# Side-chain replacements in a minibinder against bacterial GlcG

The target, the bacterial GlcG protein, had the sequence: MRAITLDEAVKIINETFAEAKRRNAYPLTAVLLDAGGRMKCAMKQDGASLLRFEVSYGKAYAALAMGRESRQVLQKAKDKPLFMQSFMELADGPMFLEGGGQLIRDNEGEVIGAIATTGDTNEVDDLCAIAGIRASGFKTDHDFSEADMRRLNIKRGKPIEDPEKAGKTHLKTV

The starting design, a minibinder of 64 residues, had the sequence: MRKRVPFREMQFLLELIWDRMDEVEERRGDSSDEDLRRVHEEIGREYNVEFIFDGDRVKIVERQ

Structure prediction before any mutation:
Amino acid sequence: MRAITLDEAVKIINETFAEAKRRNAYPLTAVLLDAGGRMKCAMKQDGASLLRFEVSYGKAYAALAMGRESRQVLQKAKDKPLFMQSFMELADGPMFLEGGGQLIRDNEGEVIGAIATTGDTNEVDDLCAIAGIRASGFKTDHDFSEADMRRLNIKRGKPIEDPEKAGKTHLKTV
Amino acid sequence: MRKRVPFREMQFLLELIWDRMDEVEERRGDSSDEDLRRVHEEIGREYNVEFIFDGDRVKIVERQ
């Protein structure tokens, strides 16, 4: 198992924040966990609430523990709440069921950690995390062919609706 | 005293339970709490683990 380094974690978070700035998103908090579910790095942009570390931790943990994007865990909780309650009771750590948590994969598809962001809509949180992972030379669940997804058991969710494509950004001046 | 499974084994087992429940839903169009209990029991036997629900704390432990 390859361990994600601190330098790699910092780069991923920095690139995540760069995407948030490009989008003129509300300030984000980011938490990055290693593959063992342990805190590797946590950073927040100026203006982001301190409370959002706990939320971001829970999103990243949910993604890591369930092997898929945290927005898919949220969707399962909506569809089968008692089912999800059982999983939350079995998980040995905090879980926060919202979008924004993304798995970090190497080129072979192995999960090496998870990142989650909090501060804007679930969609913007997810899109910023995905951009940060990609810009840092790693892969997301969305970065494999269908054949590779099946072979590697990657649980890719539906496409994330991008507010920029719908013209729904908070400010039009950048 | 029984040992808690390591994080990576817990992660694997939770994902396996989820996938098994998806299979039940595909076959029957839905799933129930009884289906979930049965899946827990099957996986517990297959992997020699026990699922313990203890009020505020939940854990997966190895069977001795």

The site considered here comprised helical stretches of the target, spanning Y61 to M66, Q72 to K76 and L82 to A91, together with loop residues including A35 to G37, G67, R68, K80, D92, E110 and K155. All structures were computed, and the consequences of each change were inferred from those predictions, not measured.

Each step applied one or more replacements to the best design so far, termed the incumbent, and compared the variant with it. The first incumbent was the starting design, which could not be placed on the target with confidence.

## 1. F7->Y + E15->Y + E25->Q

Variant F7->Y + E15->Y + E25->Q was predicted to be affinity-lowering. All three replacements lay in the binder's first helix, where they added a hydroxyl to an aromatic ring and removed two negative charges. Neither design had a reliable pose, so contacts could not explain the result, and the starting design was kept.

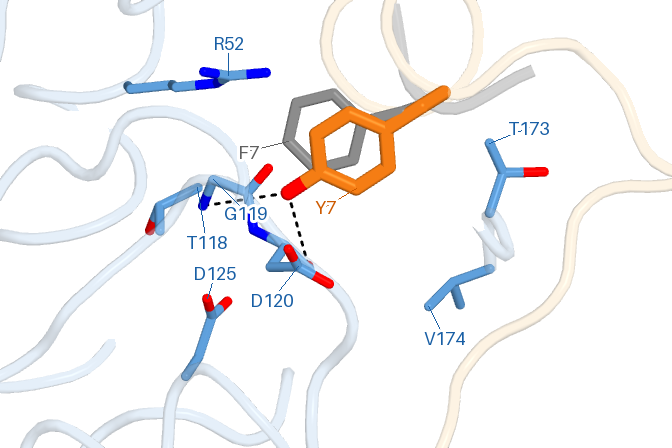
F7->Y near target R52, T118 and D120, with the old binder overlaid on the new pose, the old side chain in gray, the new one in orange and target residues in blue. These views use one predicted model apiece and draw its polar contacts as dashes; only those that persist from model to model count as bonds in the text.

## 2. E15->Y + E25->F

The predicted effect of E15->Y + E25->F on binding was detrimental. Two glutamates of the first helix became large aromatic residues. Such rings can supply burial where they meet a complementary surface, but the binder's placement remained uncertain and gave no structural explanation. The pair was discarded.

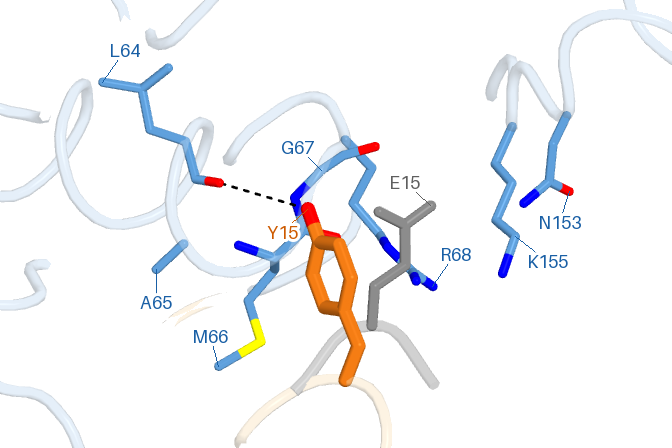
E15->Y beside target M66, G67, R68 and K155.

## 3. V58->Y

The V58->Y mutant was classified by the prediction as affinity-reducing. A small, branched residue well suited to the binder's second strand gave way to a much larger ring. With no dependable pose before or after, the decline could not be traced to a contact, and valine stayed.

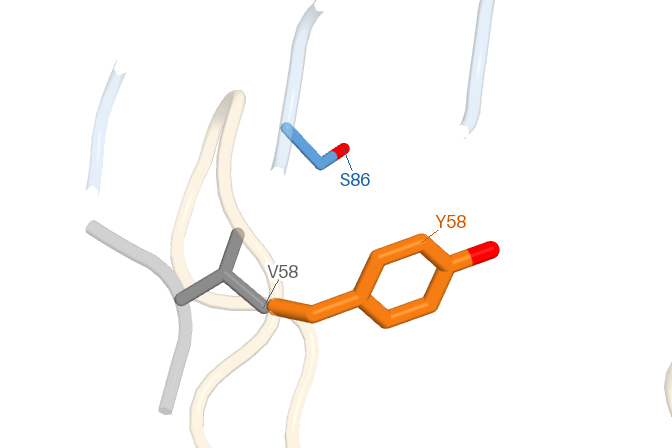
V58->Y near target S86, with the old binder overlaid on the new pose.

## 4. L14->K

With L14->K, the binder was expected to hold the target less firmly. The replacement put a positive charge at a hydrophobic position in the first helix. It may have spoiled a surface suited to burial, although both poses were too uncertain to show this. The starting design remained the incumbent.

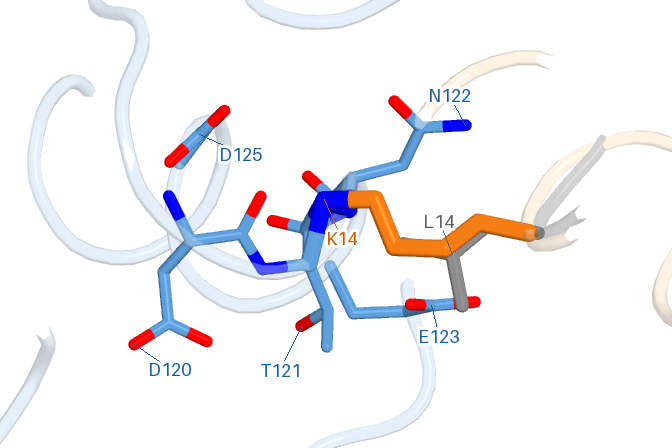
L14->K near target D120, E123 and D125, with the old binder overlaid on the new pose.

## 5. D33->M

Variant D33->M was predicted to be affinity-enhancing. The binder now adopted a confident pose, in which M33, in its second helix, packed against target L82 and F83. Aspartate is short, charged and costly to strip of water, whereas methionine offers a flexible, nonpolar chain that can mould itself to leucine and phenylalanine. That match probably helped to settle the binder on the site. This variant became the incumbent, and its pose allowed other positions to be interpreted.

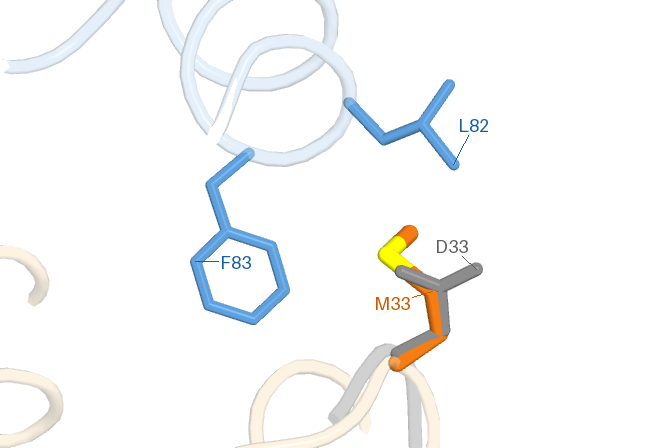
D33->M beside target L82 and F83.

## 6. W18->L + E25->Y + S32->L

The computed effect of W18->L + E25->Y + S32->L on binding was strongly detrimental. In the incumbent, W18 of the first helix lay against target M66, V73, M84 and F87, and against R68 and K76. Binder E25 formed a salt bridge with K76, while loop residue S32 only grazed F83.

The variant could no longer be placed reliably. Leucine cannot cover the area of an indole ring, and tyrosine cannot supply the charge of glutamate. Either loss could have mattered, but the replacements were not separated, and all were rejected.

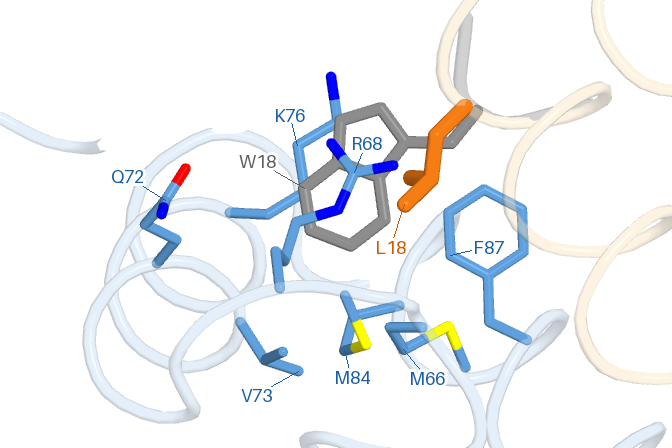
W18->L among target M66, R68, V73, K76, M84 and F87, with the variant overlaid on the earlier pose.

## 7. Q11->N

The Q11->N mutant fell into the affinity-reducing class in the prediction. Binder Q11, in the first helix, had hydrogen-bonded to the backbone of target L64 and packed against L64 and A65. Asparagine retained the amide on a chain shorter by one methylene, yet the pose became uncertain. The amide probably needed the full reach of glutamine to meet the target backbone, and Q11 was retained.

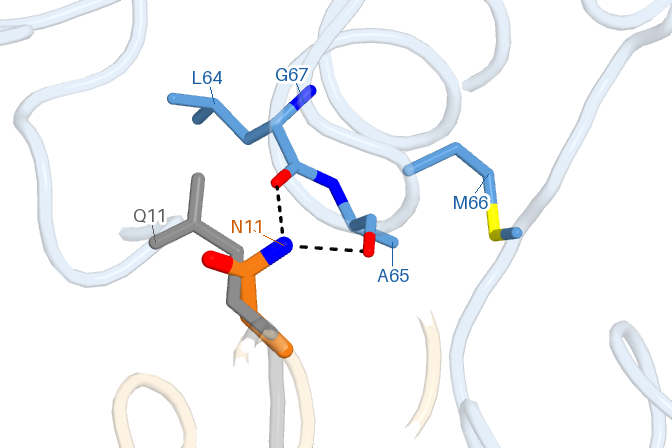
Q11->N beside target L64, A65, M66 and G67.

## 8. R8->Q + M10->P + S32->H

With R8->Q + M10->P + S32->H, the modelled binder held the target much less firmly. Binder R8 had paired with target E110 and rested against M1, binder M10 had packed on target A91, and S32 had made only marginal contact with F83.

No well-defined pose survived. Glutamine removed the charge needed for the salt bridge, and proline, which lacks a backbone amide hydrogen, may have distorted the first helix. The share of each replacement was unresolved, and the incumbent stood.

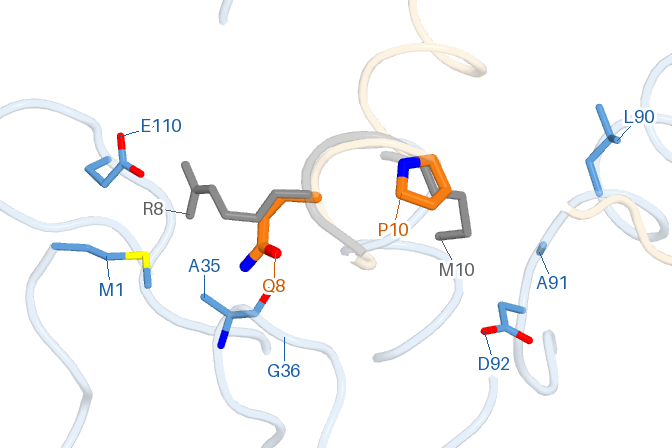
R8->Q + M10->P near target M1, A91, D92 and E110, with the variant overlaid on the earlier pose.

## 9. R8->Y

Variant R8->Y was predicted to be strongly affinity-lowering. Here position 8 changed alone, and that sufficed to leave the binder without a confident placement. Tyrosine might pack against target M1, but it cannot form a salt bridge with E110. Since the glutamine of step 8 was also uncharged, both results were consistent with a need for a long, positive side chain. Arginine was kept.

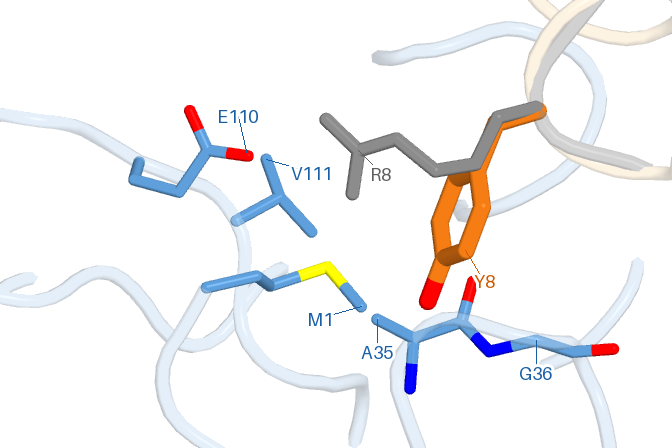
R8->Y near target M1, E110 and V111, with the variant overlaid on the earlier pose.

## 10. E15->Y + I52->P

The modelled effect of E15->Y + I52->P on binding was severely detrimental. Binder E15 had only brushed target M66, G67, R68, N153 and K155, and I52, in the first strand, had no persistent target contact. The loss of a reliable pose was therefore not explained by any substantial contact being removed.

Proline may have disrupted the binder's sheet, or tyrosine may have fitted poorly. E15->Y had also appeared in steps 1 and 2, but never alone, so its own effect remained unknown. Neither replacement was carried forward.

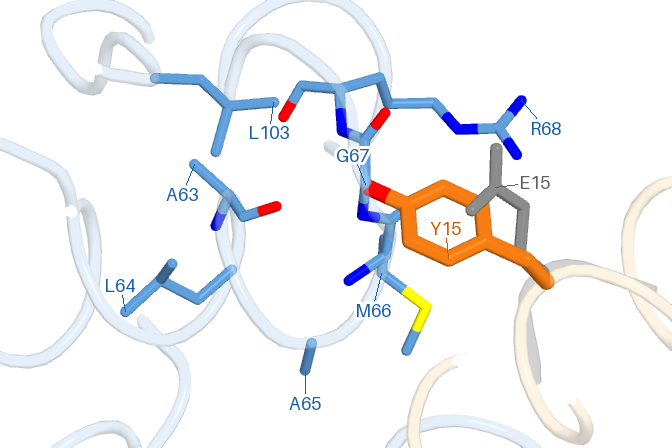
E15->Y near target A65, M66, G67 and R68, with the variant overlaid on the earlier pose.

## 11. Q11->Y

The prediction classified the Q11->Y mutant as strongly affinity-reducing. The amide that had bonded to the backbone of target L64 was exchanged for a rigid phenol, and the pose was again indeterminate. Both a shorter and a bulkier residue had now fared worse than glutamine, suggesting that the space beside L64 and A65 called for a particular length and hydrogen-bonding geometry. The incumbent was unchanged.

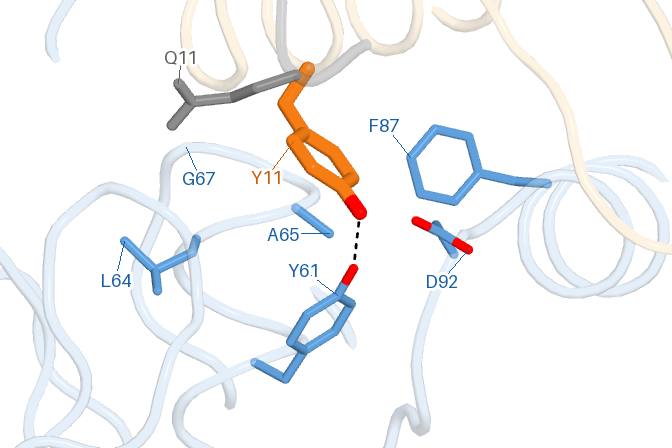
Q11->Y beside target Y61, L64, A65 and G67.

## 12. F7->D + F51->H

With F7->D + F51->H, the binder was predicted to hold the target far less firmly. F7, in the first helix, had packed against target G36, G37, Y61 and L64, while F51, in the first strand, had contacted target L90. Glycines leave the backbone exposed, offering a surface on which an aromatic ring can lie.

The variant lacked a trustworthy pose. Both replacements brought polarity to largely nonpolar contacts, a plausible cause that could not be assigned to either alone. Both phenylalanines were retained.

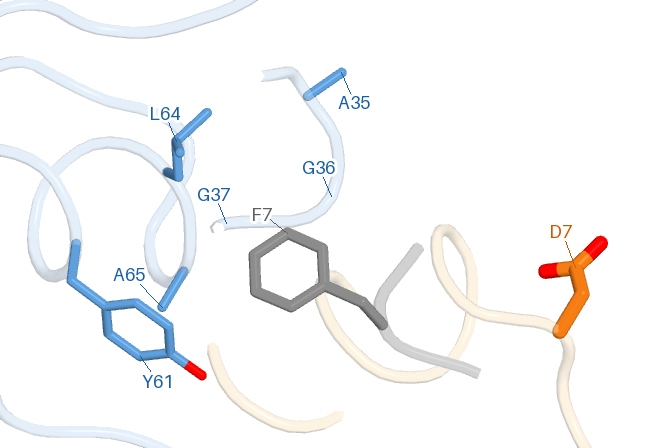
F7->D near target G36, G37, Y61 and L64, with the variant overlaid on the earlier pose.

## 13. L14->N

Variant L14->N was computed to be affinity-lowering. Binder L14 had nestled against target M66, L90 and A91, and with asparagine the placement became uncertain. A small polar amide would fill this hydrophobic space poorly and find few hydrogen-bonding partners there. Together with the lysine of step 4, the result suggested that position 14 favored a nonpolar side chain. Leucine stayed.

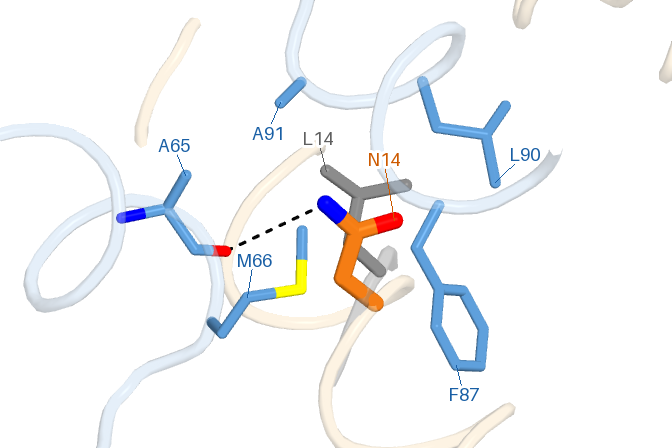
L14->N among target A65, M66, F87, L90 and A91.

## 14. E15->M + E41->Q

The predicted effect of E15->M + E41->Q on binding was strongly favorable. Where E15 had merely skimmed the target, M15 packed against G67 and K155. A flexible, nonpolar chain could plausibly lie along the glycine backbone and the aliphatic part of the lysine. Position 41, in the second helix, made no lasting target contact with either residue.

Nearby contacts also shifted. Binder R4 gained packing on target D92, F7 moved from G37 to A65, and M10 gained L90, while L14 lost L90 and Q11 lost its packing on L64. M15 offered the more direct explanation, but an indirect contribution from Q41 could not be excluded. Both replacements entered the incumbent.

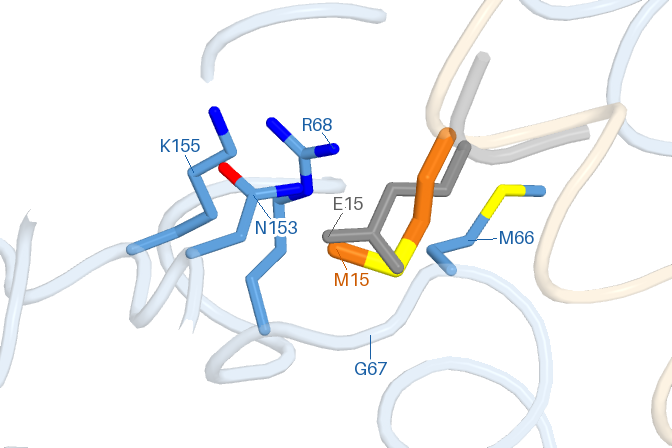
E15->M beside target M66, G67, R68, N153 and K155.

## 15. R4->K + V58->H

The R4->K + V58->H mutant was classed as strongly affinity-reducing in the prediction. R4, in a loop before the first helix, had packed against target D92 and formed a salt bridge with it. Binder V58 had packed against target S86 and L90.

The variant had no settled pose. Lysine preserved the charge but lacked the flat guanidinium group with which arginine can grip a carboxylate, and histidine altered both shape and polarity at position 58. This comparison could not distinguish the two effects, and the variant was set aside.

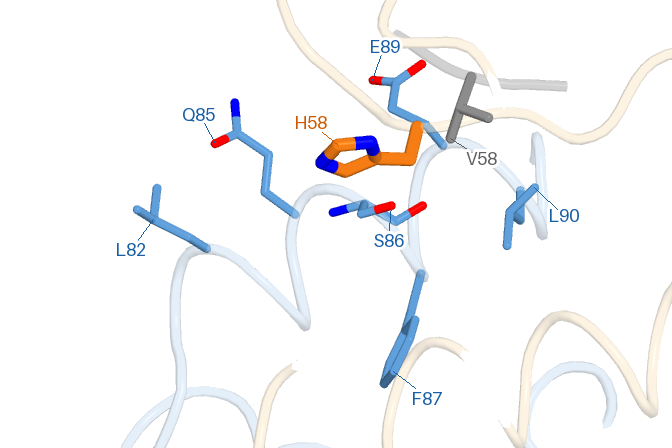
V58->H near target S86, E89 and L90, with the variant overlaid on the earlier pose.

## 16. L16->E + V58->H + I60->M

With L16->E + V58->H + I60->M, the binder was expected to hold the target more firmly. H58 gave up the valine's packing on target S86 and L90 and instead hydrogen-bonded to E89 through both backbone and side chain. M60, on the same strand, preserved the isoleucine's contact with L90. Position 16, in the first helix, had no stable target contact before or after. Elsewhere, binder F7 returned from target A65 to G37, while M10 and L14 gained A65 and lost L90 and F87, respectively.

The bonds to E89 were a plausible source of the gain, although no replacement was isolated. Because V58->H was accommodated here, R4->K became the likelier cause of the decline in step 15, unless the new accompanying replacements had compensated for the histidine. All three were carried forward.

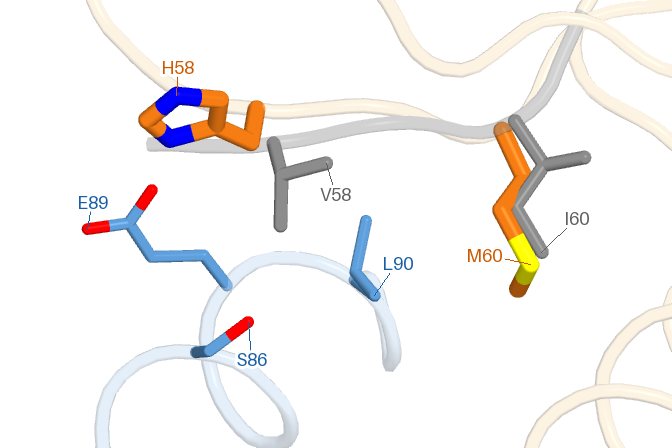
V58->H + I60->M beside target S86, E89 and L90.

## The resulting design and the preferences of the site

The best design overall was that of step 16, with the sequence: MRKRVPFREMQFLLMEIWDRMDEVEERRGDSSMEDLRRVHQEIGREYNVEFIFDGDRHKMVERQ

It carried E15->M + L16->E + D33->M + E41->Q + V58->H + I60->M. Its modelled interface was confident, and its predicted binding was far better than that of the starting design.

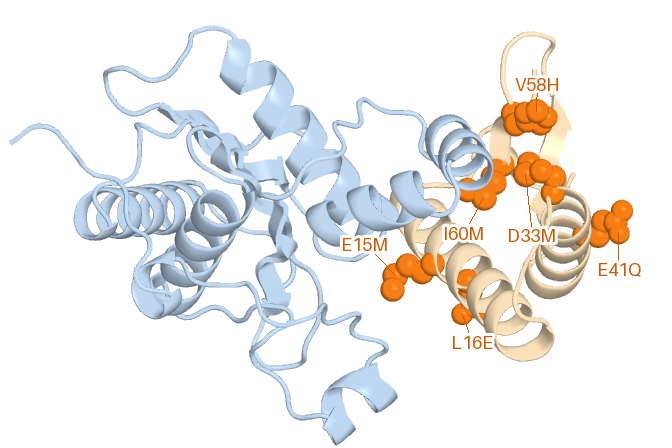
The whole final complex, with the target in pale blue, the binder in pale orange and side chains that differ from the start as orange spheres.

The predictions favored a hydrophobic face on the binder's first helix: aromatic F7 against target G36, G37, Y61 and L64, nonpolar M10 and L14 around A65 and A91, and the broad ring of W18 between M66, V73, M84 and F87. Methionine suited position 15, beside target G67 and K155. Binder M33, the only gain traced to a single replacement, covered target L82 and F83, with M21 and L36 also on F83. Binder F51 and M60 packed on target L90.

Around this core, the models favored polar groups of matching charge and reach. Binder R4 and R8 paired with target D92 and E110, Q11 reached the backbone of L64, and H58 bonded to E89. Acidic binder residues met the target's lysines, D19 at K155, D22 and E25 at K76, and D30 at K80, although none was tested alone.

The predictions argued most directly against polar residues at binder position 14, a shorter or bulkier substitute for Q11, and tyrosine in place of R8 or V58. More tentatively, since the evidence came from combined replacements, they disfavored shrinking W18, making F7 or F51 polar, exchanging R4 for lysine, and placing proline within a helix or strand.